The starting design was an antibody Fv, with a heavy chain (HC) and a light chain (LC), set against the ATP-dependent Clp protease adaptor protein ClpS from Saprospira. All structures and binding outcomes described here came from computation, not measurement.

Target sequence: MWKEPAIFSQRKEYHEEEEVLLMDPLKDEIKLLVYNDDHNTFDWVIESFMEVCGHTSIQAEQLSYMIHFNGKAVVKTGTKAKLKPMKEALLDRGLSAVLED

Starting design: VH: EVQLQESGPSLVKPSQTLSLTCSVTGDSISSGALSWIRKFPGNKLEYMGYINFRGNTYYHPSLKSRISITRDTSKNQHYLQLSSVTTEDTATYYCANLHRGYWGEGTLVTVSA VL: DIVLTQSPATLSVTPGDSVSLSCRASQSIDYFLHWYQQKSHESPRLLIKYAKTLQSGIPSRFSGSGSGTDFTLSINSVETEDFGMYFCQQLFERPYTFGGGTKLEIK

Predicted structure:
């Protein structure tokens, strides 16, 4: 379980009407998955998704909660060439990132 | 706040093994990936490699036959060993958590007979 | 290995000037580029991550732009503490490489 932030009341609400394109893998693309861990904070995971993968704060927060509660999530889809530097950056940041065909 | 400090001998003879320690204080998530970088005379920086929190390593191909990066999580220390050094290994050596932007102060290692 | 070419090698300016430093990659690195500052006898300081994201605690007079092969670090109104070396680093593929640096010095 990731550590919760100290100030929880300042979180933006989850918006159900937003399309979750992060869960829509294309046929000829591979997946970048991230697994839950016990040592990263939510804020670090959110920041990492925004900086490395280009997610909005809302998308990154949604993904972080999915990983926390479901154990893993597909963070990005794309070609291996596009996803490999993202996977390595997330690994260097201490997240459990893998590529899956 | 995270602090990184390199330590080890400042003078090493050719053909010996250079051994450095990086001590990490002030952050339990400092058990994430730690990198070693060196700066040569003339300001050239070289990424040497890293070790992550699971113990997996990456080594620069030019160093792969001579480099070892290890850690002791109970001491919160990371170690660099570079074997068979020559005068071309003279440099300032840094440990860093690159993704958090924390660098040690660096330690100059001179390789000289 | 991906080569990063920084230009100019030296840039002489007066405090208050605005400057731009160039970093060019030998192949596309998308946005996977960091900018560092290193003053004499200090360790490198991360300024800009992933081409354009300002690191926490870095003054807003620093900014980054570019993608692909051409990247720019801009300093709006240089202050006396800004003099020193500036390096770019690619994080697109291992081994991660650094540029040769640009020295920012007082005119």
């Amino acid at each position: 379980m990731w550590k919760e932030p100290a100030i929880f009341s300042q979180r933006k609400e989850y918006h159900e009407e937003e399309e979750v394109l992060l869960m829509d893998p294309l046929k000829d693309e591979i997946k970048l998955l991230v697994y839950n861990d016990d040592h990263n904070t939510f804020d670090w995971v959110i920041e990492s998704f925004m900086e490395v993968c280009g997610h909005t704060s809302i998308q990154a927060e949604q993904l972080s909660y999915m990983i926390h509660f479901n154990g893993k999530a597909v963070v990005k889809t794309g070609t291996k060439a596009k996803l490999k530097p993202m996977k390595e950056a997330l690994l260097d940041r201490g997240l459990s990132a893998v590529l899956e065909d | 706040e995270v602090q990184l400090q390199e330590s080890g001998p400042s003078l090493v003879k050719p053909s010996q093994t250079l051994s450095l320690t990086c001590s990490v204080t002030g952050d339990s998530i400092s058990s994430g990936a730690l990198s070693w970088i060196r700066k040569f005379p003339g300001n050239k920086l070289e990424y040497m490699g890293y070790i992550n929190f699971r113990g997996n390593t990456y080594y620069h191909p030019s160093l792969k036959s001579r480099i070892s990066i290890t850690r002791d999580t109970s001491k919160n220390q990371h170690y660099l060993q570079l074997s068979s050094v020559t005068t071309e290994d003279t440099a300032t050596y840094y440990c860093a958590n690159l993704h958090r932007g924390y660098w040690g102060e660096g330690t100059l290692v001179t390789v000289s007979a | 290995d991906i080569v990063l070419t920084q230009s100019p090698a030296t840039l002489s300016v007066t405090p208050g000037d605005s400057v731009s430093l160039s970093c060019r990659a030998s192949q596309s690195i998308d946005y996977f580029l960091h900018w560092y500052q290193q003053k004499s006898h200090e360790s490198p300081r991360l300024l800009i991550k992933y081409a354009k994201t300002l690191q926490s605690g870095i003054p807003s007079r620093f900014s980054g732009s570019g993608s692909g092969t051409d990247f720019t670090l801009s300093i709006n109104s240089v202050e006396t503490e800004d003099f020193g070396m500036y390096f770019c680093q690619q994080l697109f593929e291992r081994p991660y490489t650094f540029g040769g640096g640009t020295k920012l010095e007082i005119k």

Numbering runs sequentially along each chain, and residues without an HC or LC label belong to the target.

The Fv sat across two helical stretches of ClpS, around Trp44 to Val52 and Pro85 to Asp92. LC aromatic rings covered Glu51, Val52, Pro85 and Met86, while LC Lys49 and LC Arg94 formed salt bridges with acidic side chains. The HC reached Trp44, Asp92, the loop residues His39 and Gly94, and Ser96 on a strand. This was the first working design, the best so far, on which swaps were made and judged.

## Step 1: LC 50 and 94

LC Tyr50Arg replaced a CDR-L2 ring lying against Glu51 and Val52, and LC Arg94Tyr replaced a CDR-L3 residue salt-bridged to Glu88 and Asp92. The pair was predicted to destabilize the complex severely, and no reliable pose emerged. Losing either the ring's packing or the charge pairing could have been responsible.

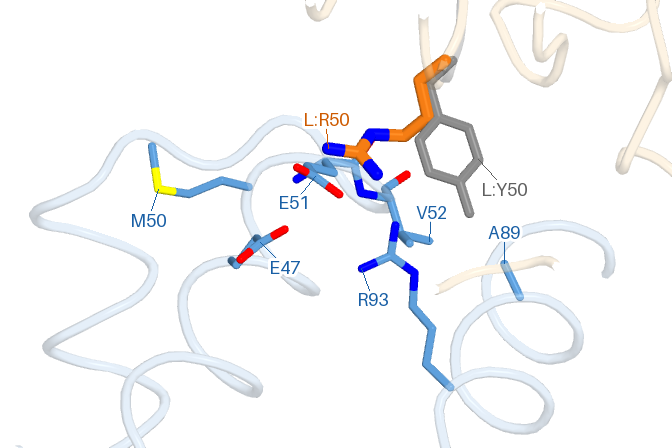
LC Tyr50Arg overlaid on the earlier pose near Glu47, Glu51, Val52 and Arg93, with the old side chain gray, the new one orange and target residues blue. Throughout, dashed lines are the polar contacts of just the one model drawn; the text follows the consensus of the predictions, so the two can differ.

## Step 2: HC 28 and 99

HC Ser28Asn changed a CDR-H1 residue with no steady contact. HC His99Lys changed a CDR-H3 residue that touched Ala89 and hydrogen-bonded to Asp92. The calculation strongly disfavored the pair and could not place the binder with confidence. A flexible lysine may have fitted less well than the compact ring, though neither swap was tested alone.

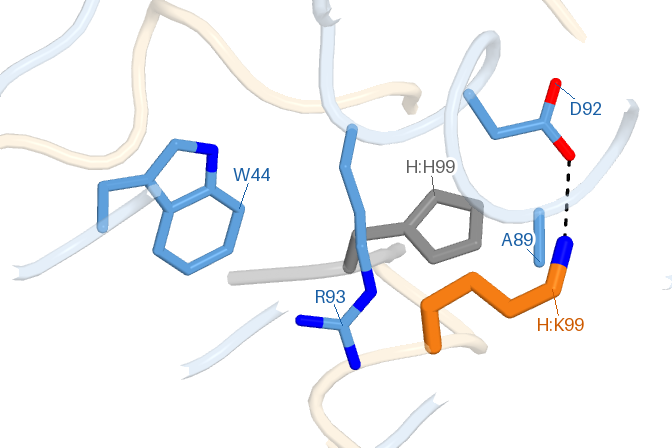
HC His99Lys with Trp44, Ala89, Asp92 and Arg93.

## Step 3: LC 91

LC Leu91Phe enlarged a CDR-L3 side chain that only grazed Pro85. Predicted affinity fell. The phenylalanine also just grazed Pro85, so target contacts did not explain the drop; the ring may have crowded the antibody's own loops.

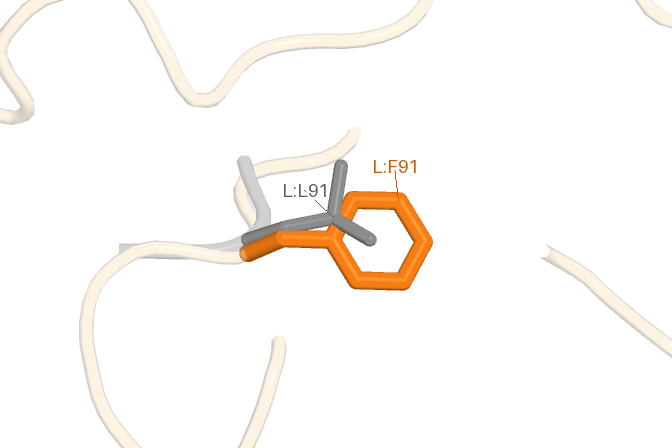
LC Leu91Phe, with no target residue close enough to draw.

## Step 4: LC 91

LC Leu91Ala shortened the same leucine at the fringe of Pro85. This swap was predicted to be neutral and was not kept. The alanine made no steady contact, and HC His99 lost its touch on Ala89 and its hydrogen bond to Asp92. The position apparently tolerated less bulk more readily than more.

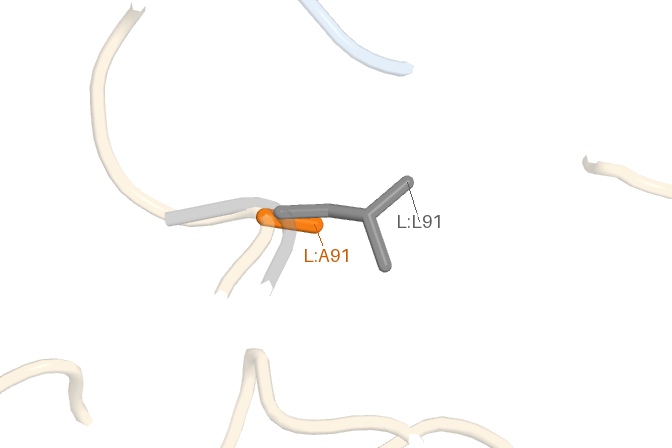
LC Leu91Ala, with no target residue within drawing range.

## Step 5: HC 32 and 98

HC Gly32Gln in CDR-H1 and HC Leu98Ser in CDR-H3 changed residues that had no steady hold on the target. Together they were predicted to be beneficial, and both entered the working design. The glutamine brushed Trp44, Asp92 and Arg93, while the serine stayed out of contact. Such faint contacts did not explain the gain, and neither swap could be credited alone.

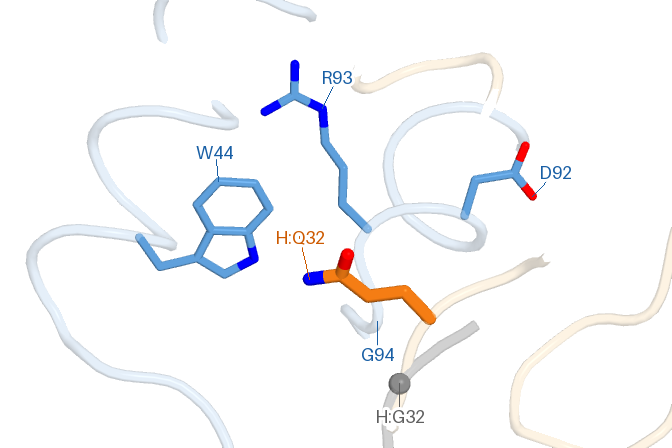
HC Gly32Gln with Trp44, Asp92, Arg93 and Gly94.

## Step 6: HC 53

HC Phe53Ser removed a CDR-H2 ring that rested against Gly94. Predicted affinity rose, and the swap was carried forward. The pose shifted, and the serine lay against His39, hydrogen-bonding to it through backbone. HC Asn52 gained a hydrogen bond to the Leu91 backbone, HC Arg54 reached Gly94 and HC Gln32 met Trp44, while HC Ala33 let go of Asp92. The smaller side chain probably let CDR-H2 settle against the target's loops.

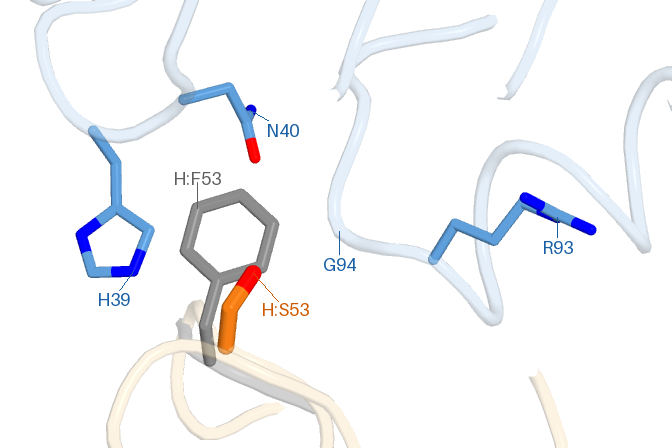
HC Phe53Ser near His39, Asn40, Arg93 and Gly94, with the old binder overlaid on the new pose.

## Step 7: HC 52 and LC 92

HC Asn52His replaced the CDR-H2 amide that bonded to the Leu91 backbone and touched Gly94. LC Phe92Leu replaced a CDR-L3 ring on Pro85. The combination was predicted to be highly deleterious. The leucine still reached Pro85, and the histidine leaned on Leu91 without the hydrogen bond. HC Gln32 and HC His99 both left Trp44. The lost bond was a plausible cause, but so was the lost ring.

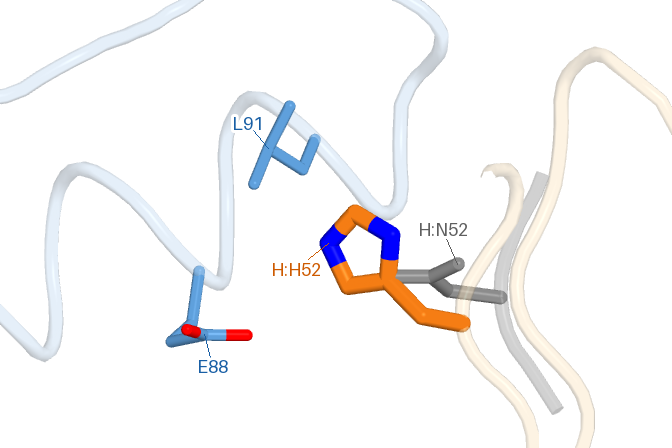
HC Asn52His near Glu88 and Leu91, with the old binder overlaid on the new pose.

## Step 8: HC 50 and LC 31

HC Tyr50His altered a CDR-H2 residue that lay against Asp92 and hydrogen-bonded to it. LC Tyr31Leu altered a CDR-L1 residue bonded to the Val52 backbone. Predicted affinity fell sharply. Neither new side chain held a steady contact, and the pose moved. Histidine is shorter than tyrosine and leucine has no polar group, so the pair likely removed an anchor from each helical stretch.

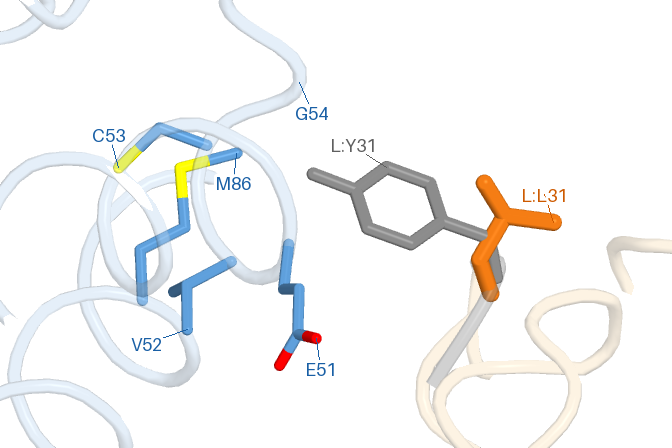
LC Tyr31Leu with Glu51, Val52, Cys53, Gly54 and Met86.

## Step 9: LC 31

LC Tyr31Glu put an acid in place of the tyrosine bonded to the Val52 backbone. The calculation disfavored it. The glutamate found no steady partner, although HC Arg54 gained a hydrogen bond to Ser96. A backbone carbonyl needs a donor, which a tyrosine hydroxyl can supply and a carboxylate cannot, and this probably accounted for the loss.

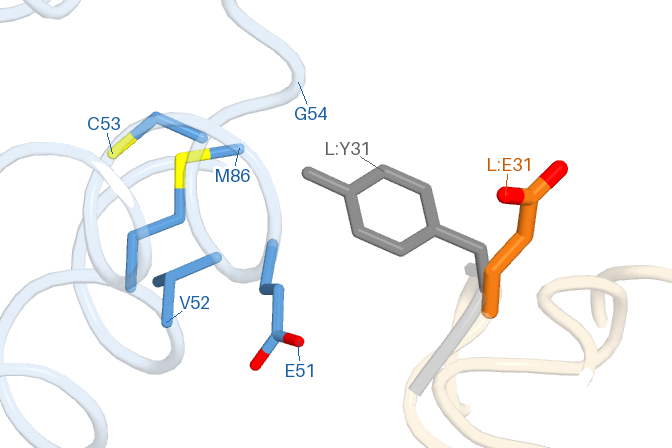
LC Tyr31Glu with Glu51, Val52, Cys53, Gly54 and Met86.

## Step 10: HC 30 and 32

In CDR-H1, HC Ser30Thr changed a residue with no steady contact, and HC Gln32Gly reverted the glutamine lying against Trp44. The pair was predicted to stabilize the complex and joined the working design. The threonine stayed off the target, and the glycine only skimmed Trp44, Asp92 and Arg93. However, HC Ser31 now met Trp44, HC Arg54 bonded to Ser96 and HC His99 pressed against Asp92. The loop may have seated better, through either swap or both.

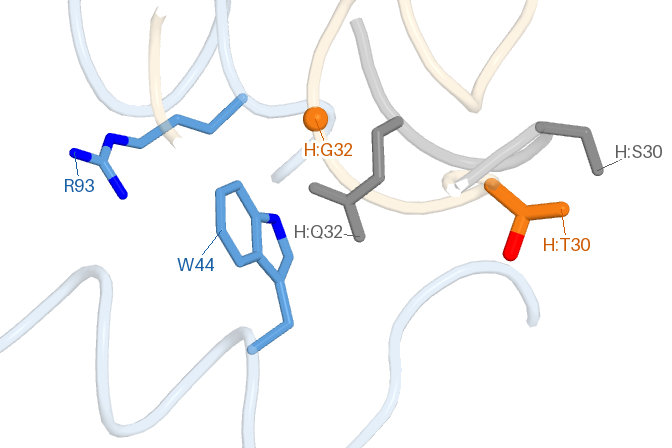
HC Gln32Gly and HC Ser30Thr with Trp44 and Arg93.

## Step 11: LC 96

LC Tyr96Ile replaced a CDR-L3 tyrosine that touched Asp92 and hydrogen-bonded to it. This single swap was strongly disfavored by the calculation. The isoleucine had no steady contact. A carboxylate enclosed in an interface needs donors to replace water, and the shorter, nonpolar side chain presumably left Asp92 underserved.

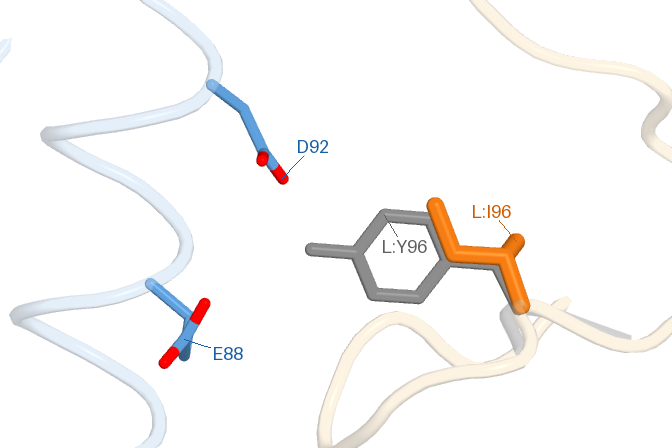
LC Tyr96Ile with Glu88 and Asp92.

## Step 12: LC 32

LC Phe32Asp exchanged the CDR-L1 ring covering Pro85 and Met86 for a small acid. A large destabilization was predicted, with no dependable pose. That nonpolar patch likely needed a hydrophobic cover and offered nothing to offset the cost of burying a charge.

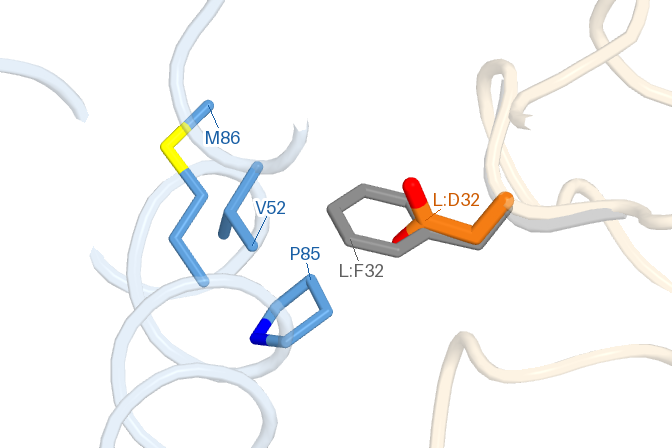
LC Phe32Asp overlaid on the earlier pose near Val52, Pro85 and Met86.

## Step 13: HC 33 and 52

HC Ala33Tyr enlarged a CDR-H1 residue at the edge of Asp92, while HC Asn52His again replaced the amide contacting the Leu91 backbone and Gly94. Predicted affinity dropped steeply. Both rings lay against Leu91, and the tyrosine also reached Asp92. The backbone hydrogen bond disappeared, however, as did the packing of HC Tyr50 against Asp92 and HC Ser31 against Trp44. The added bulk may have displaced better contacts.

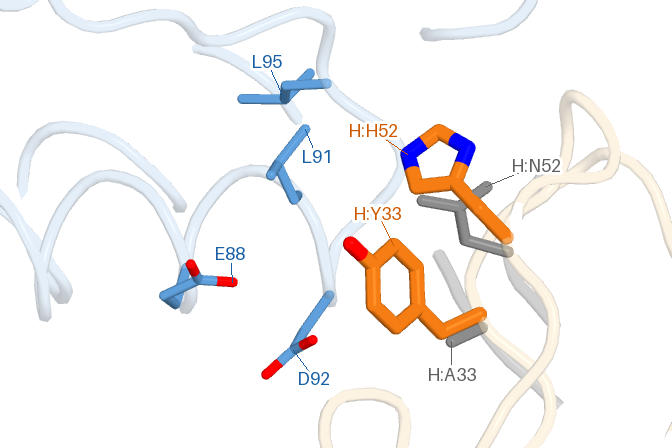
HC Asn52His and HC Ala33Tyr near Glu88, Leu91, Asp92 and Leu95, with the old binder overlaid on the new pose.

## Step 14: HC 52 and 53

HC Asn52His, at the residue holding Leu91 and Gly94, was paired with HC Ser53Pro, where the serine now only skirted His39, Asn40, Arg93 and Gly94. These swaps were predicted to be deleterious. The histidine touched Leu91 and Gly94 and bonded to the Leu95 backbone, and the proline lay against His39 and Gly94. Yet HC Tyr50 lost its hold on Asp92, which the new contacts apparently could not make up for.

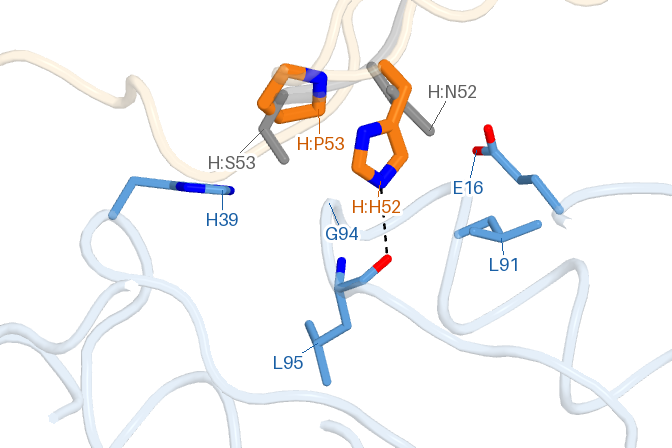
HC Asn52His and HC Ser53Pro near His39, Leu91, Gly94 and Leu95, with the old binder overlaid on the new pose.

## Step 15: LC 92

LC Phe92Gln substituted an amide for the ring on Pro85. Predicted affinity declined. The glutamine still touched Pro85, so the difference probably lay in the quality of the contact. Aromatic faces stack well on proline, and neither glutamine here nor leucine in step 7 offered one.

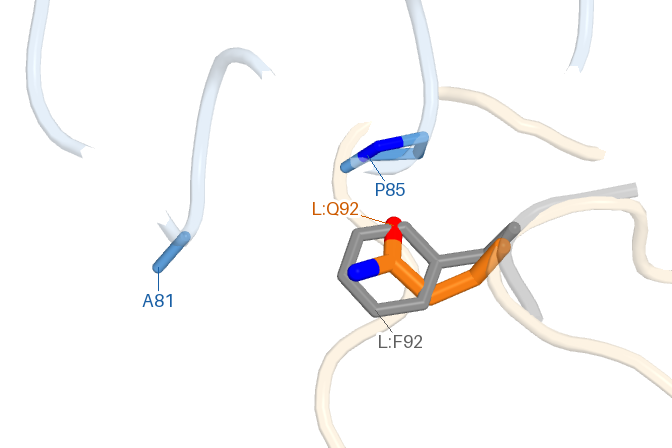
LC Phe92Gln with Ala81 and Pro85.

## Step 16: HC 32 and 50

HC Gly32Gln restored glutamine where glycine skimmed Trp44, Asp92 and Arg93, and HC Tyr50Arg replaced the tyrosine bonded to Asp92. The calculation disfavored the pair. The arginine formed a salt bridge with Asp92 and the glutamine lay against Trp44 and Arg93, but HC Ser31 left Trp44 and HC Asn52 lost its bond to Leu91. Either larger side chain may have unsettled its neighbors.

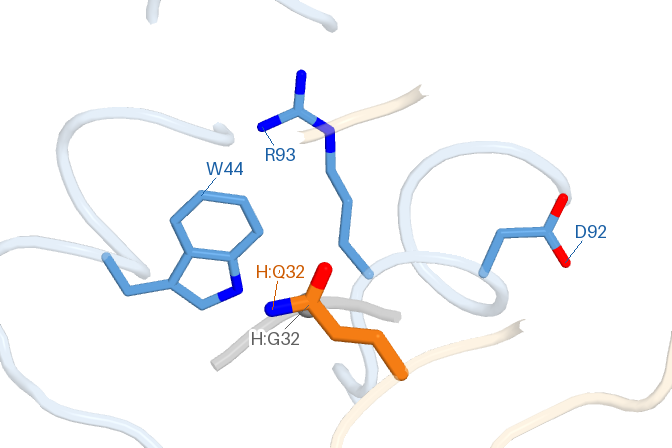
HC Gly32Gln with Trp44, Asp92 and Arg93.

## Step 17: HC 32 and LC 31

HC Gly32Ala added a methyl group near Trp44, Asp92 and Arg93, and LC Tyr31Leu again removed the donor to the Val52 backbone. The two were predicted to destabilize the complex. Neither new residue made steady contact. The missing hydrogen bond was a likely contributor, as in steps 8 and 9, while the alanine's share remained unknown.

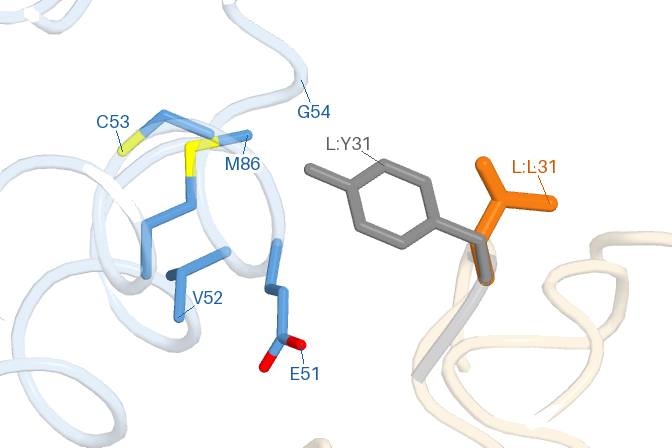
LC Tyr31Leu with Glu51, Val52, Cys53, Gly54 and Met86.

## Step 18: LC 50

LC Tyr50Asp replaced the ring lying against Glu51. The swap was predicted to be severely deleterious. The aspartate stayed against Glu51, bringing like charges together, and LC Phe32 lost Pro85. Repulsion probably compounded the loss of the ring, which the unsuccessful arginine variant of step 1 had also lacked.

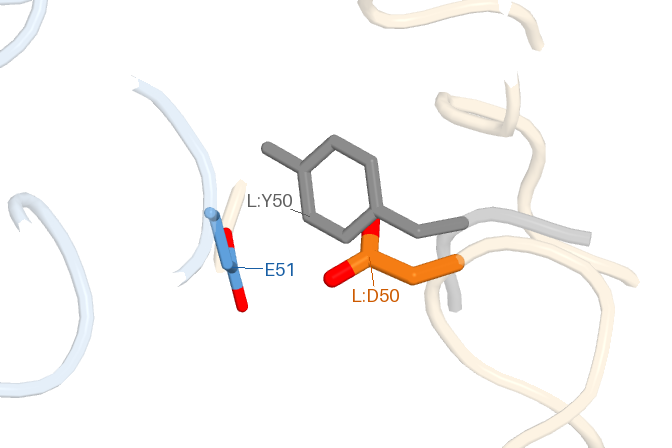
LC Tyr50Asp near Glu51, with the old binder overlaid on the new pose.

## The resulting design

The best design overall came from step 10. It differed from the start by HC Ser30Thr, HC Phe53Ser and HC Leu98Ser. Its interface was modeled with confidence, and it was predicted to bind far better than the starting design.

Final design: VH: EVQLQESGPSLVKPSQTLSLTCSVTGDSITSGALSWIRKFPGNKLEYMGYINSRGNTYYHPSLKSRISITRDTSKNQHYLQLSSVTTEDTATYYCANSHRGYWGEGTLVTVSA VL: DIVLTQSPATLSVTPGDSVSLSCRASQSIDYFLHWYQQKSHESPRLLIKYAKTLQSGIPSRFSGSGSGTDFTLSINSVETEDFGMYFCQQLFERPYTFGGGTKLEIK

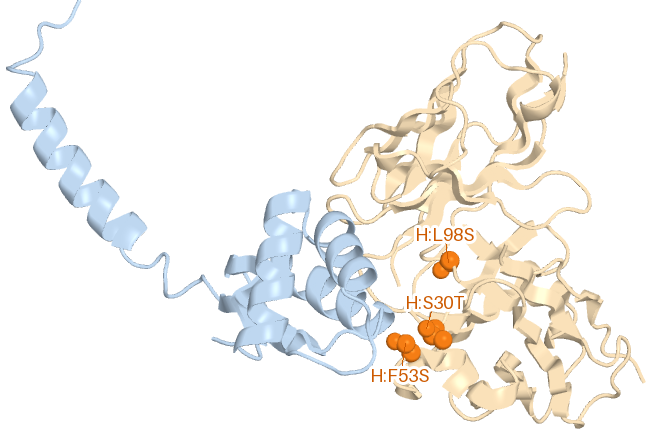
The whole final complex, with the target pale blue, the binder pale orange and side chains that differ from the start as orange spheres.

## What ClpS wants from a binder

The predictions favored surrounding Asp92 with polar partners: hydrogen bonds from HC Tyr50 and LC Tyr96, a salt bridge from LC Arg94, and the ring of HC His99 alongside. They also favored aromatic cover, with LC Phe32 over Pro85 and Met86 and LC Phe92 against Pro85. On the other helical stretch, the preferred design had LC Tyr31 donating to the Val52 backbone, LC Tyr50 against Glu51, and LC Lys49 and HC Arg100 pairing with Glu51 and Glu47. HC Ser31, HC His99 and HC Arg100 met Trp44.

Near His39 and Gly94, the calculation preferred a small serine at HC 53, flanked by HC Asn52 bonding to the Leu91 backbone and HC Arg54 reaching Ser96. Glycine at HC 32 and histidine's poor showing at HC 52 were judged only in paired swaps, so those preferences were less certain. The predictions argued against acids at LC 31, 32 and 50, extra bulk at LC 91, and giving up the tyrosines that donated hydrogen bonds to the target.